Mutating a minibinder against an Asaia phospholipase domain-containing protein

The target is a phospholipase domain-containing protein from Asaia, possibly just one domain of it.

Target sequence: MPEHGSLPLQETGQRPSRALPYRFAVSTDADHPDKLSFSNTGKQGVVFRIRQSGHPSQHLTVLAGTSQTWTCASQGNVEIYGPHGFYRLHRPSSNLALELEEDGNKLTFVFSTSRPAEKDVLLIDHYSGEKMTCPLKARSRATETVDLVPSQGWYHVEVKSMSGDVLLAAAGHIENGEPSISDPHMGKTAHR

Starting binder: SEAEAEERVRRVMEAVERGDADQVFRLLIGIPPGDTEFFRLLNERLIAEAERTGSPVAKEVLAFIADNTSRLYPDESRRAFELLAQ

Folding the sequences together gives this model.
């Protein structure tokens, strides 16, 4: 079973056993809750699996350097899966839009809504266990920044109403990693 | 670790056997693409299951993995594509 140790000679000759890190994003617009924007600024094509409750799954290919929009039905949560553990949950009826901004080892969650928010929401960081109140205001935009050093670049957050309903979720890994990915726990040991 | 990879793959394969594609993809959250122990084992188990039963879930997951990781796992992806072309 231990035949898959590291390959100390992996750089001898052409060894195309590693993919470069992907650079992709999925965002929503509070004014168009039925539209999901997929962008791929990386050098490799990306396939997303999109599953909306009540509808069959769909695979969406986004070629390197391109962007696409995908239209969801008005009802049903949308789950989006991508490579590198990428995950998004979008609820069209929530009128809550999300965009992520990466800056070094920090990840900023940018929330927006098309209608006045009556209540704050909770952002729950599943890696740290912390809960943060996200103060949404009339037609408001709010940001929350999470430090990913303790989680070695991994994130998994949920946004819940104060009554506990999940309004959106995001998981993944920041995409600025080294071209060589050699270990199952590279995100865990990126701190090395 | 090898033991962690085997446990994670076992949980994925249980969802495959139930026909629960949504749960399979939820279990993939948080797995780094360079987790060679996990992906090597998962690819082998998915190929075996697709060959044994023709499982649509196993085939869907194989297609997703092969399309996204063919540069990291070229031999496994080739085997998956060959199976899926049948």

All structures and outcomes here are computed, and none has been tested by experiment.

Q: What does R26Y/E60H/N68S do to the starting binder, our first reference? Its R26 and E60 form salt bridges with target E79 and R49, and N68 hydrogen-bonds to target Y22 and V47.

A: Predicted affinity falls sharply. No reliable pose emerges, perhaps because three polar anchors change at once.

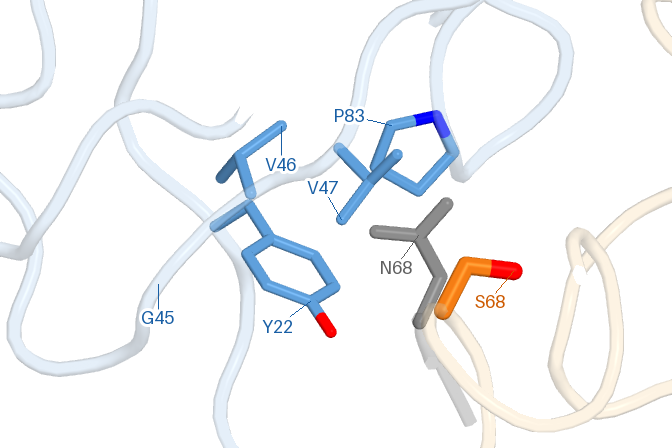
N68S on the earlier pose near target Y22, V47 and P83, with the old side chain gray, the new one orange and target residues blue. Each close-up shows one of several predicted models, with close polar atoms joined by dashes; a bond that most other predictions lack is treated as absent in the text.

Q: How about I29E/G34S/E60T? Binder I29 lies against target Y81 and Y87, G34 grazes S182, and E60 pairs with R49.

A: This scores below the reference. The binder docks differently, with E29 on target H59 and T60 on G45. Losing a greasy contact and a salt bridge may unseat it.

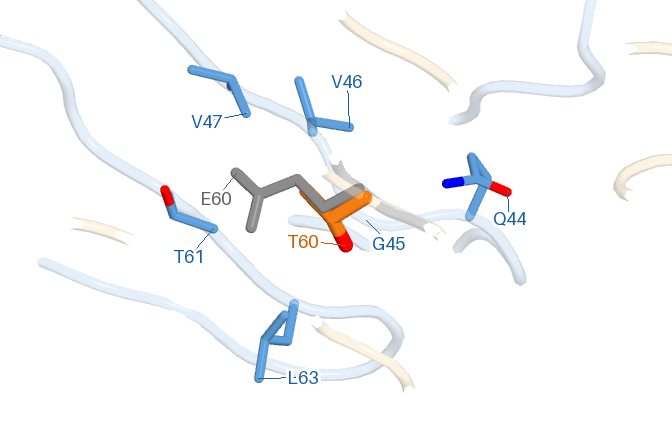
E60T near target G45 and V47, with the old binder laid onto the new pose.

Q: And I29R/L72E? I29 rests on the two target tyrosines, while L72 only brushes R18.

A: Predicted affinity rises, making this the reference. In a shifted pose, R29 keeps target Y87 and E72 grazes Y22. These contacts don't explain the gain.

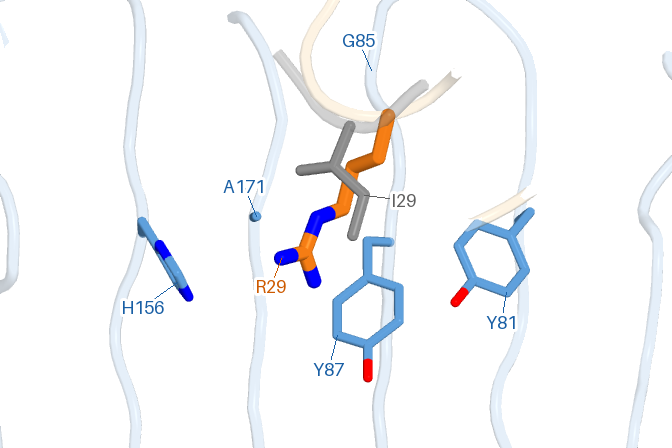
I29R near target Y81 and Y87.

Q: What comes of P32A/R71Y? Loop residue P32 hardly reaches target W154, and R71, on helix 4, leans on Q44.

A: The pair is predicted to improve binding and is kept. A32 meets target S180 and I181, and its backbone hydrogen-bonds to S182, plausibly because alanine has the amide hydrogen proline lacks. Y71 covers target L20 and P21, a nonpolar patch suited to a ring. Either could be responsible.

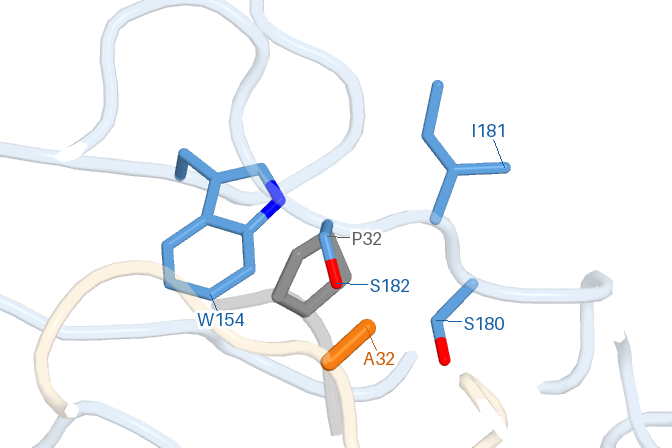
P32A near target S180, I181 and S182, with the old binder laid onto the new pose.

Q: What happens with N68M/Y71Q? N68 hydrogen-bonds to the backbone of target V47, and Y71 sits on L20 and P21.

A: It scores far below the reference. M68 still touches target P83 but loses the V47 bond, and Q71 merely skims Q44. Helix 4 probably misses both holds.

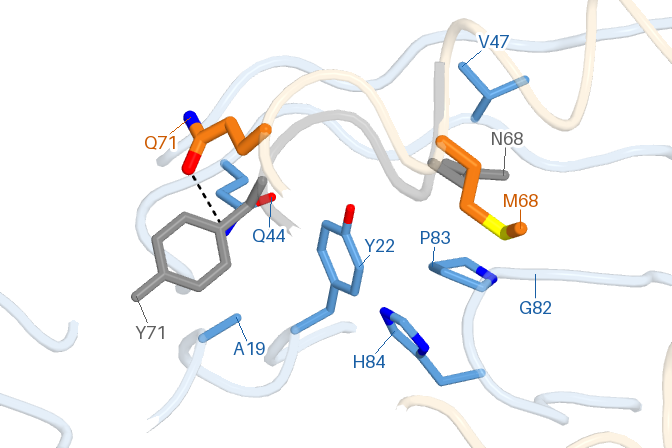
N68M and Y71Q near target Q44, V47 and P83.

Q: How does R8Q/G34S/N68D fare? R8 and G34 make only glancing contacts, while N68 engages target Y22, V47 and P83.

A: Predicted affinity falls steeply. S34 bonds to target S180, but D68 retains only Y22. Aspartate cannot donate a hydrogen bond to a backbone carbonyl as asparagine can, which may matter at V47.

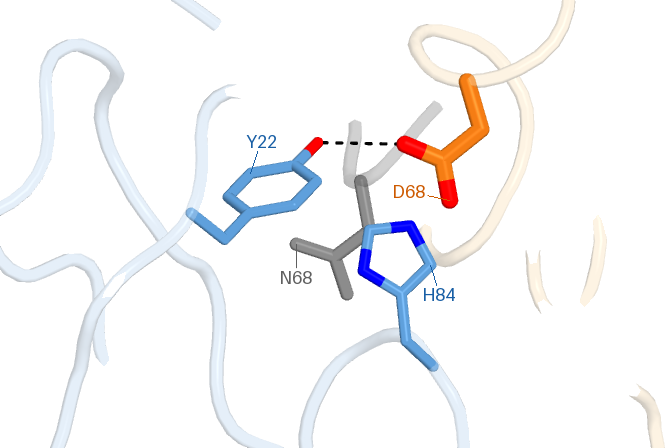
N68D near target Y22 and H84, with the old binder laid onto the new pose.

Q: What about R29I/P33D/E72L? R29 contacts target Y81 and Y87, P33 rests on L20 and H84, and E72 hydrogen-bonds to Y22 and H84.

A: It scores above the reference and replaces it. D33 now bonds to target Y22 and H84, and binder G30 and I31 pair backbone to backbone with G85. Since positions 29 and 72 simply revert, P33D is the novelty, and removing proline may let the loop settle.

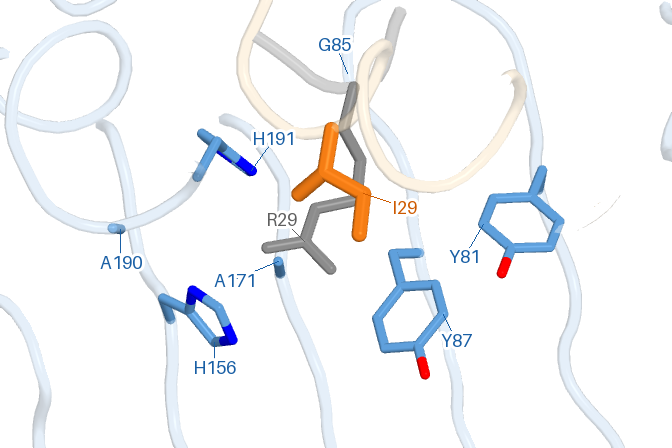
R29I near target Y81, G85 and Y87.

Q: Does R26V/D33V/P74E change things? R26 pairs with target E79, D33 bonds to Y22 and H84, and P74 has no lasting contact.

A: Predicted affinity holds about level, so the reference stays. V26 gives up the salt bridge, while V33 lies on target P83 and H84 and keeps its backbone bond to H84. Neither charge appears essential.

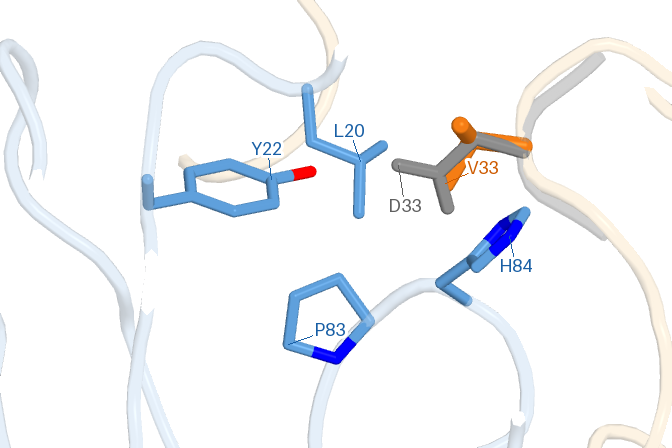
D33V near target Y22, P83 and H84.

Q: And R8S/D67W? R8 now hydrogen-bonds to the backbone of target G187, and D67 touches V47.

A: The variant scores about the same and is not kept. S8 only brushes target M186, and W67, for all its bulk, finds no partner beyond V47.

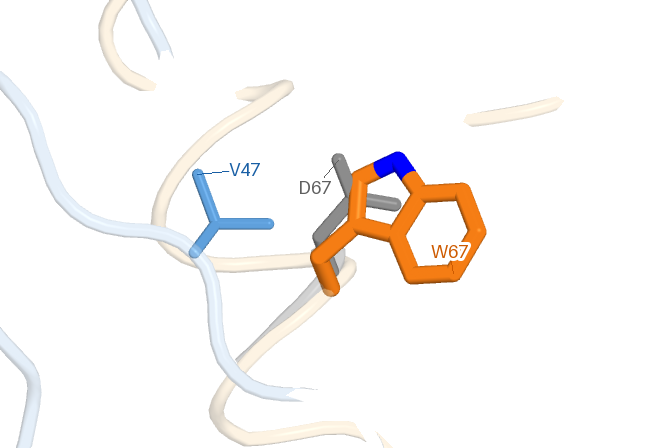
D67W beside target V47.

Q: What does R26K/Y73N do? R26 engages target E79 and Y81, while Y73 has no steady partner.

A: It is predicted to impair binding. K26 preserves both contacts, but the pose shifts and binder Y71 leaves target P21. The mutated residues' own contacts offer no explanation.

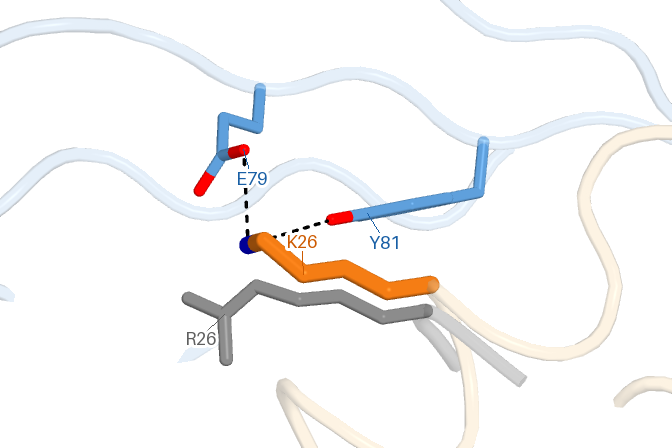
R26K near target E79 and Y81.

Q: How about R26N/I29F/D33G? The old residues hold target E79, the Y81 and Y87 rings, and Y22 and H84, respectively.

A: Predicted affinity falls a long way. N26 loses the salt bridge, F29 leaves target Y81 for H156 and A171, and G33 keeps only a backbone bond to H84. Binder G30 lets go of target G85, so the larger ring or floppier glycine may displace the loop.

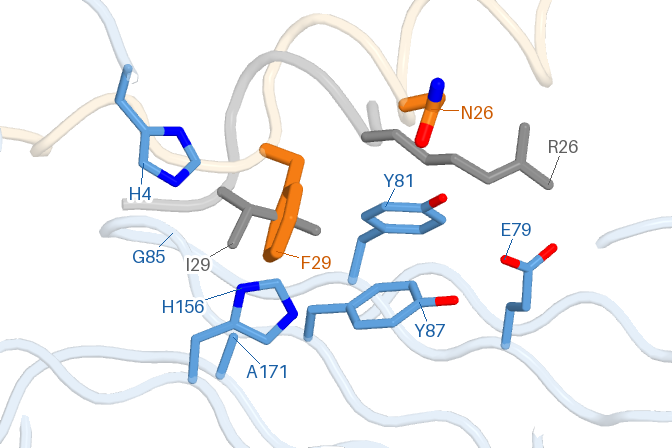
I29F and R26N near target E79, Y81, Y87 and H156.

Q: What follows from Q23M/L28H/D33A? Q23 has no steady contact, L28 grazes target G85, and D33 bonds to Y22 and H84.

A: This scores below the reference. M23 reaches target H191 and H28 adds little, while A33 loses the hydrogen bonds. Binder G30 again parts from target G85, suggesting a loosened loop.

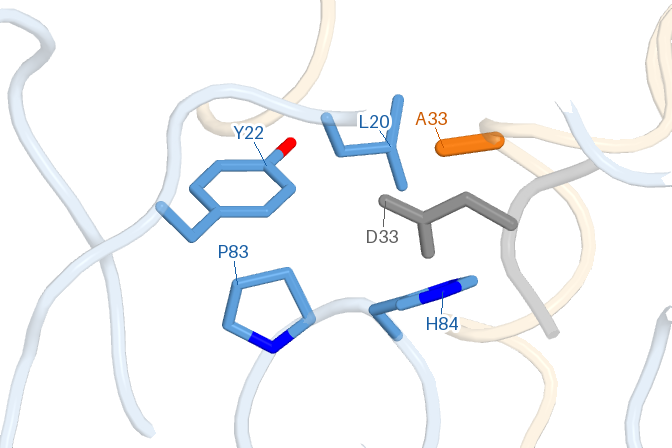
D33A near target Y22 and H84.

Q: And R26V/I29S/G30N? R26 pairs with target E79, I29 spans Y81 and Y87, and G30 makes backbone bonds to G85 and D183.

A: Predicted affinity falls. S29 loses target Y87 and N30 loses both bonds. R26V was tolerated in another combination, so suspicion rests on the loop mutations.

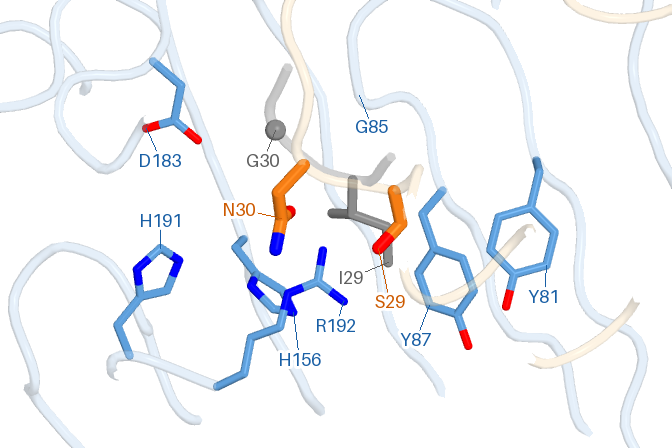
G30N and I29S near target G85, Y87 and D183.

Q: What does R8I/E60F bring? R8 bonds to target G187, while E60 pairs with R49 and hydrogen-bonds to S57 and H59.

A: It is predicted to impair binding severely, leaving no dependable pose. R8 was replaced earlier without net harm, so the likelier cause is a nonpolar ring among E60's polar partners.

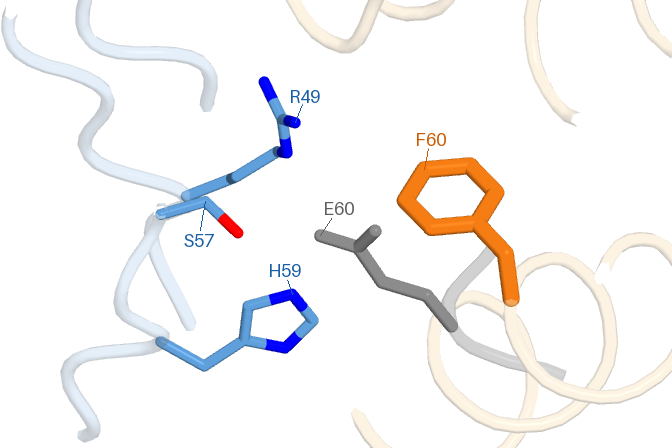
E60F on the earlier pose near target R49, S57 and H59.

Q: How does G30A/D33E do? G30 bonds to the backbone of target G85 and D183, and D33 to Y22 and H84.

A: It scores below the reference. A30 keeps only target D183, E33 loses Y22, and binder I31 drops its bond to G85. The loop may fit too closely for either extra carbon.

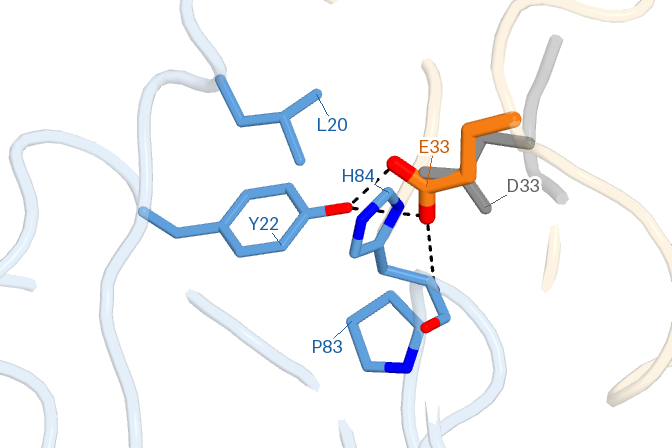
D33E near target Y22, P83 and H84.

Q: What about A32H/R40H? A32 sits against target W154, I181 and S182, and R40 just reaches T12.

A: Predicted affinity is little changed, and the reference stands. H32 adds target S17, L20, H84 and S180 while keeping the backbone bond to S182, and H40 has no steady partner. More contacts need not mean a better design.

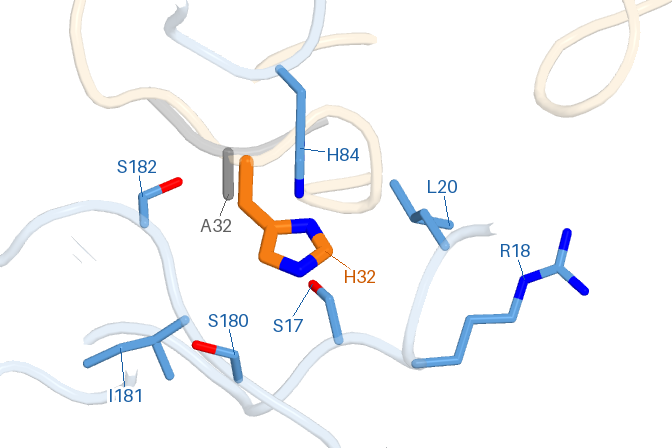
A32H near target L20, H84, I181 and S182.

Q: What is the effect of R11M/F25A/E60W? R11 has no lasting contact, F25 lies on target R49 and Y81, and E60 pairs with R49.

A: It scores far below the reference, with no trustworthy pose. Stripping two of target R49's partners is the probable cause.

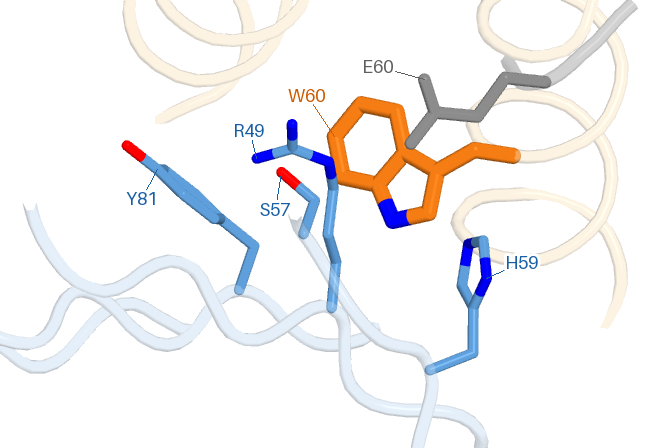
E60W near target R49, S57 and H59.

The best design is the one left by R29I/P33D/E72L. Its net changes are P32A/P33D/R71Y, and it scores far above the start, with a confidently predicted interface.

Final binder: SEAEAEERVRRVMEAVERGDADQVFRLLIGIADGDTEFFRLLNERLIAEAERTGSPVAKEVLAFIADNTSYLYPDESRRAFELLAQ

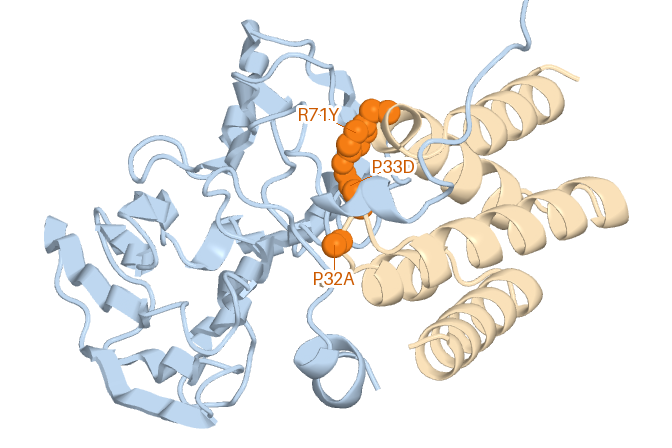
The final complex, with the target pale blue, the binder pale orange and side chains that differ from the start as orange spheres.

So what does this target want? The predictions favor acidic binder residues at 22 and 60, facing target R49 and R51, and aromatic F25 and F64 over the strands bearing V47, R49 and Y81. Binder positions 22 and 64 were never varied, so their case rests on contacts alone. On helix 4, the predictions also favor asparagine at 68 for the backbone of target V47, and tyrosine at 71 over P21.

In the binder's loop, they favor isoleucine or arginine at 29 against target Y87, glycine at 30, and non-proline residues at 32 and 33 whose backbones bond to target S182 and H84. Alanine or histidine serves at 32, and aspartate or valine at 33. The side chains at binder positions 8, 26 and 67 look more negotiable.

Avoid replacing binder E60 or N68, or disturbing the loop's backbone pairing with target G85. Every such variant scores below its reference, though each carries several mutations, so individual blame remains an inference.